# Shaping a nanobody interface with ParA

The target is the bacterial chromosome partitioning protein ParA.

Target sequence: MIRIAIANQKGGVGKTTTAINLATALAACGRRCLLIDLDPQGNASTGLGVKTADRQYSSYDVMMGDATLDEAVSSTMIPGLDILPATVDLSGAEVELVEHTDRAHKLQKALALEEARWDVCLIDCPPSLGMLTINALVAADSILVPLQCEFFALEGLSQLLQTVERIQQRFNSSLSILGVALTMYDRRNRLTEQVAEDVRSCLSGLVFETVIPRNVRLSEAPSHGLPALIYDHRCTGSEAYMSLARELLARLPAEELAA

Starting nanobody, numbered sequentially along the chain: QVQLQESGGGLVQPGGSLRLSCAASGFTFSKYLMNWVRQAPEKGLEWVSAISANGRRTYYKDSVKGRFTVSRDNAKNTLYLQMNSLKPEDAAQYYCAKWNTSVRRGTPYRGQGTQVTVSS

Folding the sequences together gives this model.
């Protein structure tokens, strides 16, 4: 199972939208996918139609050792996509984990007991660099960075790269950057194009060629509990996430693809 | 081999000014966006400013905007940071940085840094 953390400490950059729609697109490409929701707001869980009353066990319970992965995982309406849902209990985990000697490794240890049920695991991190995000980065093989092209983009990216460097040095020396996905892209906005040029010039081959456009259907779909591919499969946002999924799969190690 | 050497730090009073320089070698300087980052005692690295490869676009952290000016001279392979109206919270070790795109790790290249101290 390949484990990819979806992280950016900056809110509103399309992180959760990417988690939902990329997971759905990967399943549509024939991969068996697990989405782990590590955001206490539970927006990825809600966006895939998992109601709060149906979250008997959650990512909180799995991390704390109170449930197994098999007990907490739910199927979704998307064939080939399962979810480990989040609850508000995750908001207390930052404080609770401080007392634990293995506090950074809780998710990694829980996933080490995994079954061979999934090909790809996506982890939707909260918009912070706290213990939940650290757990995701310690457990992950690589990181996918959704980035909105605005004048604060470089500051946010610099902060994230520094956190990745610390995780690589202290906890997970094999952690790599899978890539940067430009989100909410508006081709008519000259500032967006200028910032994207600068991001590409400093990160070269790390930035995905596929961009995710600003698209009203992407913002509407979560209120219906549906990924955009189900809500409106013909919208530019849905087509972009299918292209991103194909580009992502092409970046994975050939040995793992040939499995 | 990428080499970055910062200079121009020192002790100044609040409200004072300093100009930092970064001499770059071992890569085609004019092809890369360059960054300034800083580290205060007991704090992590903090991004301060960036400048595009051609020097036309500049980016600043909100807390330094209007007080700091980043510039570059591509003919001299040198990056600059003009720091005006310095505050005690600006005291830190300052580094210039180039992001490393030759490996998927994304680890930046940094110099040894130059110390900026602000004391009343």
């Amino acid at each position: 199972m390949i484990r990819i953390a979806i992280a950016n400490q900056k809110g509103g950059v399309g992180k959760t939208t990417t988690a939902i729609n990329l997971a759905t697109a990967l399943a549509a490409c024939g991969r068996r996918c697990l989405l782990i929701d590590l955001d206490p707001q539970g927006n990825a869980s809600t966006g895939l139609g998992v109601k709060t009353a149906d979250r008997q066990y959650s990512s909180y319970d799995v991390m704390m050792g109170d449930a197994t992965l098999d007990e907490a995982v739910s199927s979704t309406m998307i064939p080939g996509l399962d979810i480990l849902p989040a609850t508000v209990d995750l908001s207390g985990a930052e404080v609770e984990l401080v007392e634990h000697t293995d506090r950074a490794h809780k998710l990694q240890k829980a996933l080490a007991l995994e079954e061979a049920r999934w090909d790809v695991c996506l982890i939707d991190c909260p918009p912070s660099l706290g213990m939940l995000t650290i757990n995701a980065l310690v457990a992950a093989d690589s990181i996918l960075v959704p980035l909105q092209c605005e004048f604060f983009a470089l500051e946010g990216l610099s902060q994230l790269l520094q956190t990745v460097e610390r995780i690589q040095q202290r906890f997970n020396s094999s952690l790599s950057i899978l890539g940067v996905a430009l989100t909410m892209y508006d081709r008519r906005n000259r500032l967006t194009e200028q910032v994207a040029e600068d991001v590409r010039s400093c990160l070269s081959g790390l930035v995905f060629e596929t961009v995710i456009p600003r698209n009203v259907r992407l913002s509407e779909a979560p209120s219906h509990g549906l990924p955009a591919l189900i809500y409106d499969h013909r919208c530019t946002g849905s087509e972009a996430y299918m292209s991103l999924a194909r580009e992502l799969l092409a970046r994975l190690p050939a040995e793992e693809l040939a499995a | 081999q990428v080499q970055l050497q910062e200079s121009g730090g020192g002790l100044v009073q609040p409200g004072g000014s300093l100009r930092l320089s970064c001499a770059a070698s071992g890569f085609t300087f004019s092809k890369y966006l360059m960054n300034w980052v800083r580290q205060a005692p007991e704090k992590g690295l903090e991004w301060v400013s960036a400048i595009s490869a051609n020097g036309r676009r500049t980016y600043y952290k909100d807390s330094v905007k209007g007080r700091f000016t980043v510039s570059r001279d591509n003919a001299k392979n040198t990056l600059y940071l003009q720091m005006n109206s310095l505050k005690p919270e600006d005291a830190a070790q300052y580094y210039c940085a180039k992001w490393n795109t030759s490996v998927r790790r994304g680890t930046p290249y940094r110099g040894q840094g130059t110390q900026v101290t602000v004391s009343s």

All structures and outcomes described here are computational predictions, and none has been checked by experiment.

## CDR3 and the ParA loop around Ile177

Gly106Val, in the nanobody's CDR3 loop, ranks higher than the starting design. Glycine has no side chain and only grazes ParA's Leu161 and Ile177, whereas valine rests against both. A small, branched, nonpolar group probably helps by covering this hydrophobic patch between a helix and a loop. Elsewhere, binder Tyr59 gains contact with target Phe151, and binder Trp99 loses touch with target Leu154 and Leu157. This mutant becomes the current lead.

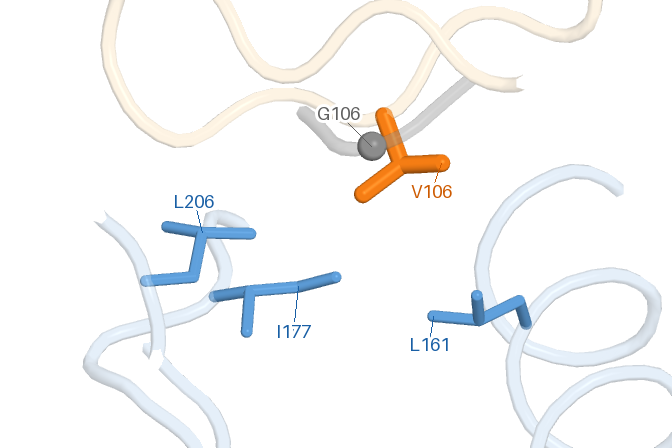
Gly106Val beside ParA's Leu161, Ile177 and Leu206, with the old residue in gray, the new one in orange and target residues in blue. In every panel, a dashed line is a polar contact in that particular model; a bond that most other predictions lack is treated as absent in the text.

Arg104Gly, in the same loop, leaves the ranking about where it was. The arginine forms a main-chain hydrogen bond with target Ile177 and lies against target Arg251, which brings like charges together. Glycine only brushes ParA's Ser176 and Ile177. Relief from repulsion may offset the lost contacts, or those contacts may simply contribute little. The current lead keeps Arg104.

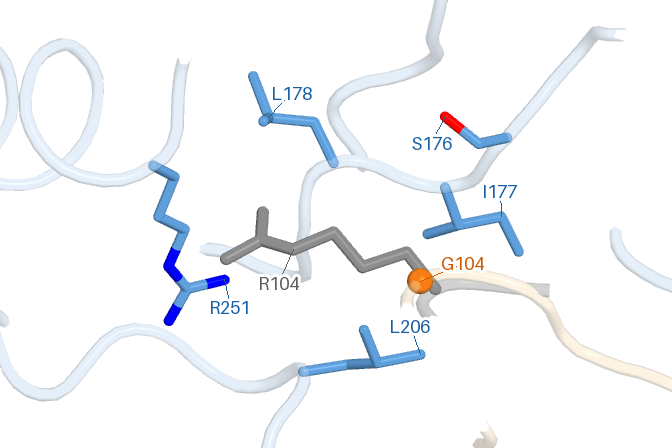
Arg104Gly with ParA's Ser176, Ile177, Leu178, Leu206 and Arg251.

## CDR1, CDR2 and the ParA helix around Asp198

With Arg57Glu in CDR2, the modelled interface deteriorates sharply. Arginine lies along target Gln194 and Asp198 and forms a salt bridge with the aspartate. Glutamate would put a negative charge beside that acidic residue, so repulsion is a likely cause. The mutant cannot be placed reliably on ParA, which leaves its own contacts unknown, and it is set aside.

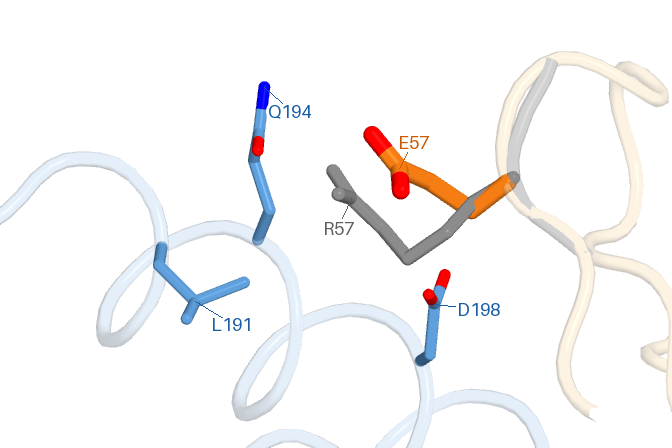
Arg57Glu, with the mutant overlaid on the earlier design's pose, near ParA's Leu191, Gln194 and Asp198.

Lys31Thr, in CDR1, is predicted to be advantageous. The lysine has only a glancing contact with target Ser201, and threonine has no consistent partner, so local contacts do not explain the gain. Farther away, binder Trp99 regains target Leu157, binder Val106 reaches target Leu203, and binder Arg104 forms a hydrogen bond to the backbone of target Arg251. Binder Tyr59 gives up target Phe151. The benefit may be indirect, through a small adjustment in how the nanobody sits. Thr31 joins Val106 in the current lead.

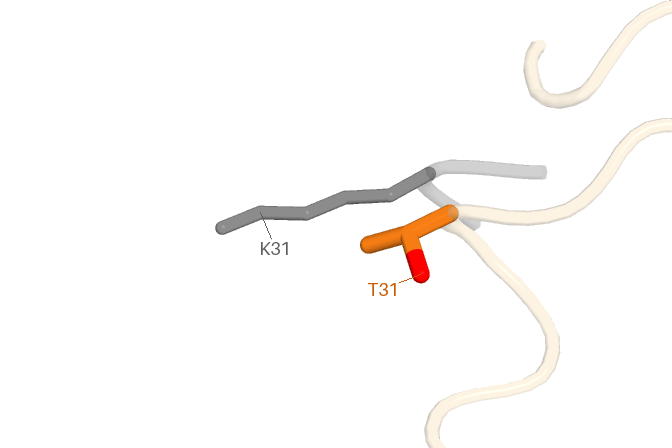
Lys31Thr, with no ParA residue near enough to be drawn.

The CDR2 mutant Tyr59His is expected to be a much weaker binder than the current lead. Tyrosine sits against ParA's Leu154, Val195 and Asp198 and hydrogen-bonds to the aspartate. Histidine preserves that bond and the Leu154 contact, but no longer packs against Val195 or Asp198. This suggests that the larger ring matters and a hydrogen bond alone is insufficient. Binder Trp99 also loses target Leu157, and new contacts from binder Thr101 to target Leu203 and Ser204 do not make up the difference. Tyr59 stays.

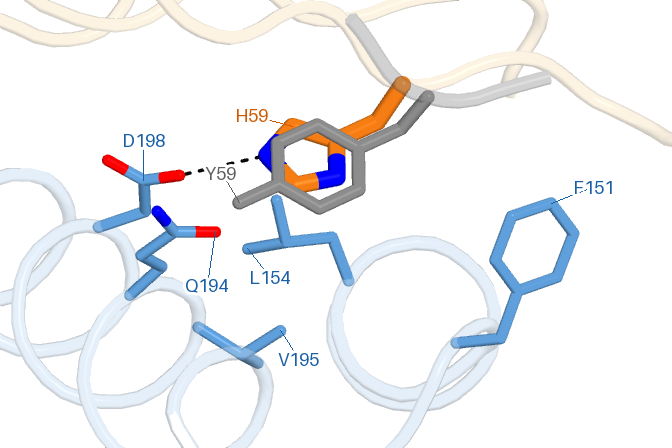
Tyr59His among ParA's Phe151, Leu154, Gln194, Val195 and Asp198.

## CDR3 and the nonpolar surface around ParA's Leu161

Trp99Phe, near the start of CDR3, ranks far lower. Tryptophan spans target Leu154, Leu157, Ser158 and Leu161 on one helix and Cys202 on another. Phenylalanine retains only Cys202, and binder Arg104 also stops packing against target Arg251. Although the mutation keeps an aromatic side chain, a single ring appears too small to bridge the helices. The current lead retains Trp99.

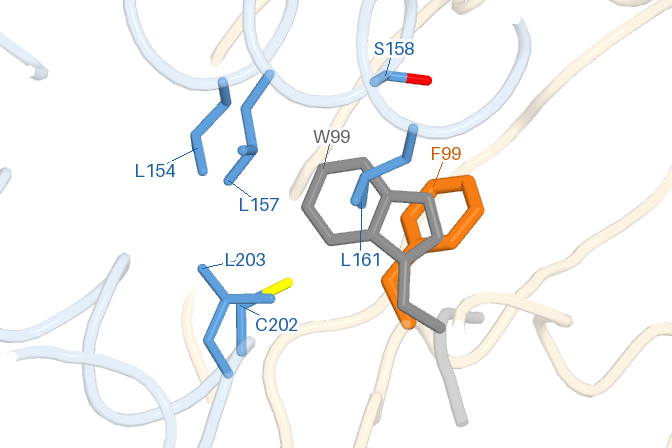
Trp99Phe with ParA's Leu154, Leu157, Ser158, Leu161, Cys202 and Leu203.

When Val103Gly and Pro108Leu are made together in CDR3, the modelled interface improves. Val103 has no consistent target contact, while glycine lightly touches ParA's Leu206. Pro108 rests on target Glu165, which leucine only skims. Binder Arg104 gains packing against target Leu206, and binder Trp99 loses target Leu157.

Neither new residue makes much contact itself. Adding glycine and removing proline both free the backbone, so the loop may settle more comfortably, but the effects of the two mutations cannot be separated. Both pass into the current lead.

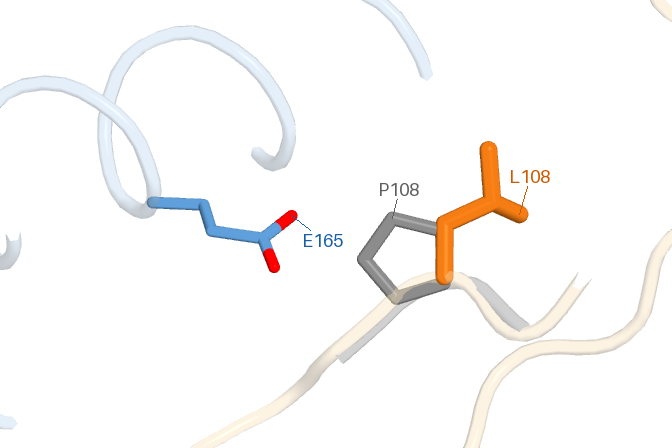
Pro108Leu, one of the paired mutations, beside ParA's Glu165.

Val106Ile is predicted to be harmful. Both side chains contact target Leu161 and Ile177, but isoleucine reaches Leu206 in place of Leu203. Since valine also outranks glycine here, the site seems to prefer a particular size: enough hydrocarbon to fill the space, without extra bulk that shifts the fit. Val106 is kept.

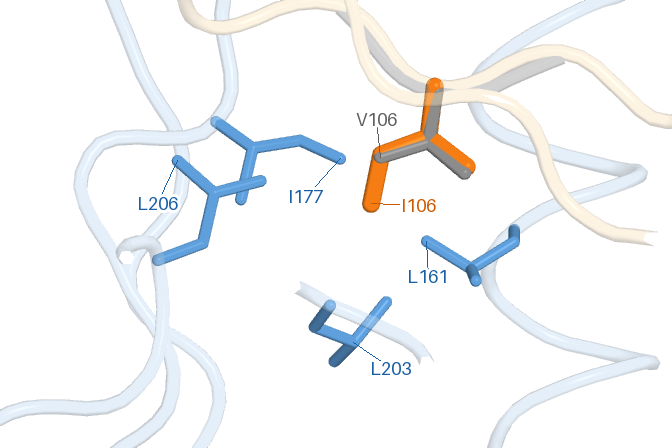
Val106Ile among ParA's Leu161, Ile177, Leu203 and Leu206.

## CDR1 opposite ParA's Asp198

Leu33Glu, in CDR1, is predicted to be severely damaging. Leucine lies against target Asp198, while the glutamate mutant has no dependable bound arrangement to inspect. As with Arg57Glu, a plausible cause is a carboxylate brought close to an acidic surface, perhaps with the added cost of removing water from a charged group. Leu33 remains in the current lead.

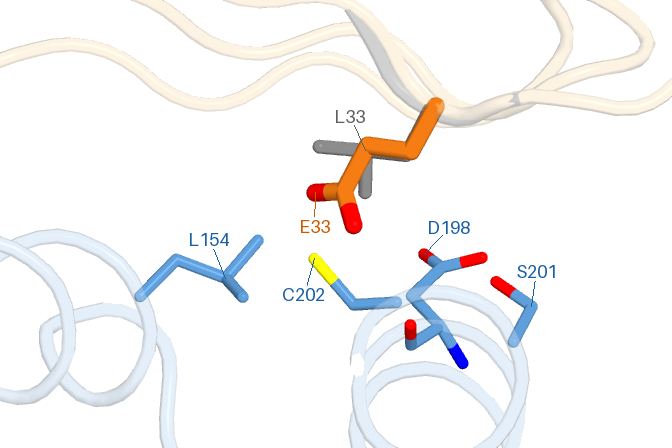
Leu33Glu, with the mutant overlaid on the earlier design's pose, near ParA's Leu154, Asp198, Ser201 and Cys202.

## The base and middle of CDR3

Arg104Gly, now made in a lead that carries Thr31, Gly103 and Leu108, is predicted to be tolerated, with essentially no change in rank. The arginine packs against target Ile177, Leu206 and Arg251 and hydrogen-bonds to the Arg251 backbone. Glycine loses these contacts but keeps the main-chain hydrogen bond with Ile177, which needs no side chain. Binder Val106 meanwhile trades packing against target Leu203 for a backbone hydrogen bond to target Gln168. A side chain can therefore look well connected and still be dispensable. The current lead is unchanged.

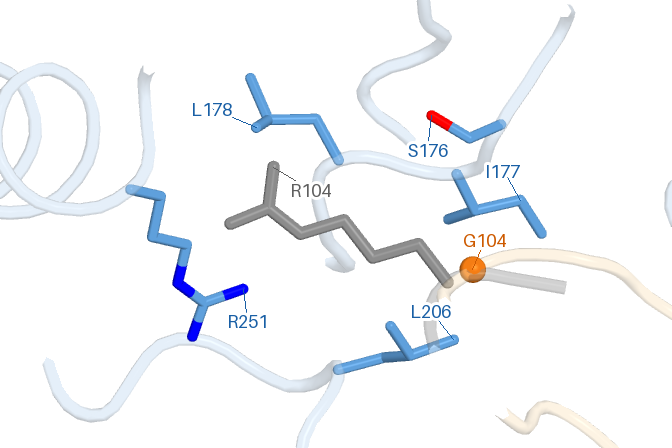
Arg104Gly in this background, with ParA's Ser176, Ile177, Leu178, Leu206 and Arg251.

The mutant combining Trp99Pro and Arg104Lys ranks much lower. Proline keeps tryptophan's contacts with target Leu161 and Cys202 but loses Ser158 and Gln162. Of the arginine's contacts, lysine retains only the main-chain bond to target Ile177. Binder Leu33 and Leu108 pick up target Leu154 and Gln162, respectively, while binder Val106 loses target Leu203. The earlier single mutants make the loss of tryptophan the likelier cause, though this pair does not isolate it. Neither mutation is carried forward.

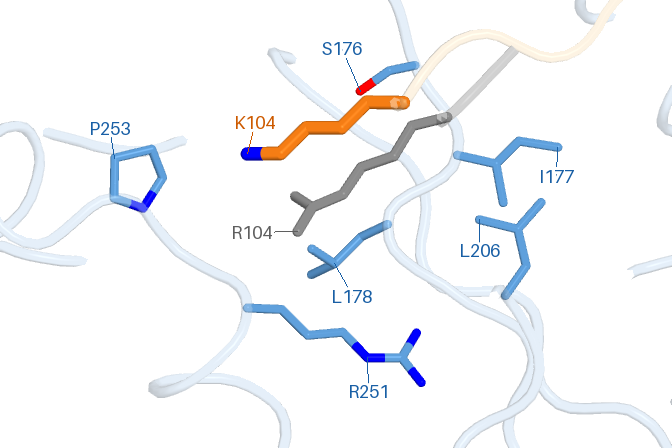
Arg104Lys, one of the paired mutations, with ParA's Ser176, Ile177, Leu178, Leu206, Arg251 and Pro253.

With Gly103Leu, the nanobody is expected to be a far weaker binder. Glycine's light touch on target Leu206 gives way to equally marginal contacts with Cys202 and Ser204. Packing is also lost between binder Leu45 and target Gln162, binder Trp99 and target Ser158, and binder Arg104 and target Ile177. Such scattered losses suggest that leucine's bulk or more restricted backbone shifts the loop and the nanobody with it. The current lead keeps Gly103.

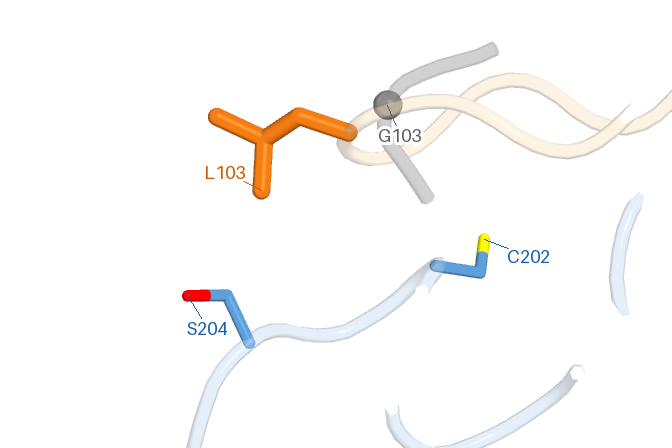
Gly103Leu, with the old binder overlaid on the new pose, beside ParA's Cys202 and Ser204.

## CDR2 and CDR3 across the ParA helices

Arg57Lys, in CDR2, is predicted to be very harmful. In the current lead, arginine packs against target Gln194 and Asp198 and forms salt bridges with Glu197 and Asp198. Lysine carries the same charge yet holds no stable contact with ParA, and binder Arg104 also loses its packing against target Arg251. Positive charge alone thus seems insufficient. Arginine's longer reach and flat guanidinium group probably suit the neighboring carboxylates better, and it stays.

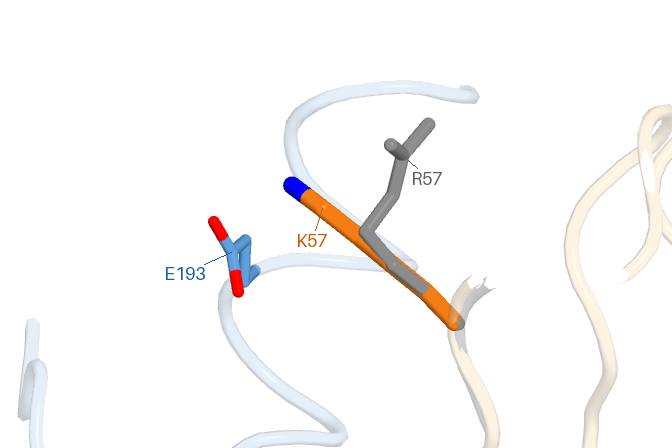
Arg57Lys, with the old binder overlaid on the new pose and ParA's Glu193 drawn.

Combining Arg57Lys with Trp99Asn makes the modelled interface deteriorate greatly. The mutations remove both the arginine that pairs with target Glu197 and Asp198 and the indole that covers target Ser158, Leu161, Gln162 and Cys202. No trustworthy placement emerges for the mutant, so new contacts cannot be assigned. Arg57Lys is already predicted to be damaging alone, and the share due to the small, polar asparagine is unknown. Both mutations are dropped.

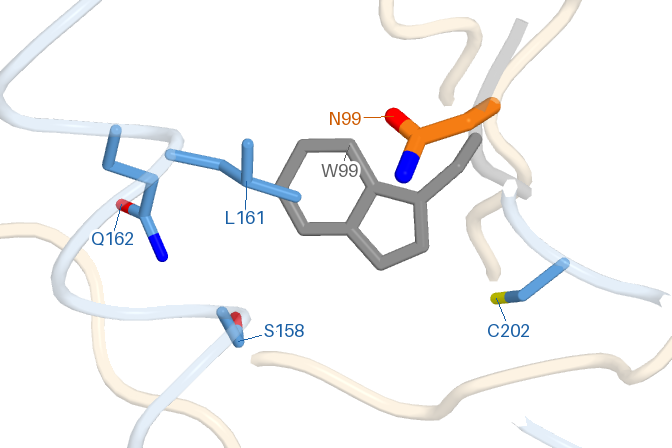
Trp99Asn, one of the paired mutations, with the mutant overlaid on the earlier design's pose, near ParA's Ser158, Leu161, Gln162 and Cys202.

## What ParA wants from a binder

The best design in the series carries Lys31Thr, Val103Gly, Gly106Val and Pro108Leu. It ranks far higher than the starting nanobody, and its interface is predicted with confidence.

Its sequence is: QVQLQESGGGLVQPGGSLRLSCAASGFTFSTYLMNWVRQAPEKGLEWVSAISANGRRTYYKDSVKGRFTVSRDNAKNTLYLQMNSLKPEDAAQYYCAKWNTSGRRVTLYRGQGTQVTVSS

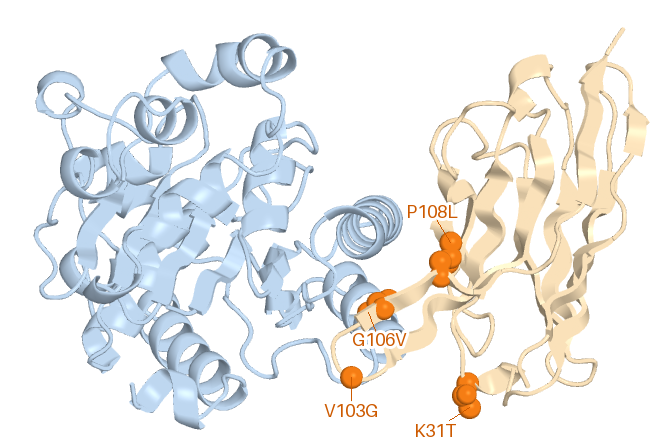
The whole complex, with ParA in pale blue, the nanobody in pale orange and the side chains that differ from the start as orange spheres.

At the acidic ParA helix bearing Glu197 and Asp198, the predictions favor arginine at binder position 57 for salt bridges, tyrosine at 59 for packing and a hydrogen bond, and leucine over glutamate at 33. On the nonpolar surface around ParA's Leu161, they favor a broad tryptophan at binder position 99 and a compact valine at 106. They also prefer Thr31 and the Gly103 and Leu108 pair, apparently for indirect reasons, while position 104 can do without its side chain.

The nanobody's framework takes part as well: Leu45, Trp47 and Asp62 lie against ParA, and Lys61 forms a salt bridge with target Glu155. In CDR3, Arg105 hydrogen-bonds to the backbone of target Ser173 and Leu175. No mutant tests these positions, so their importance is uncertain.

The predictions argue against acidic residues facing target Asp198, smaller replacements for binder Trp99, and leucine at binder position 103. They also disfavor the seemingly mild Arg57Lys, Tyr59His and Val106Ile, which suggests that this surface selects for side-chain shape and reach as well as chemical class.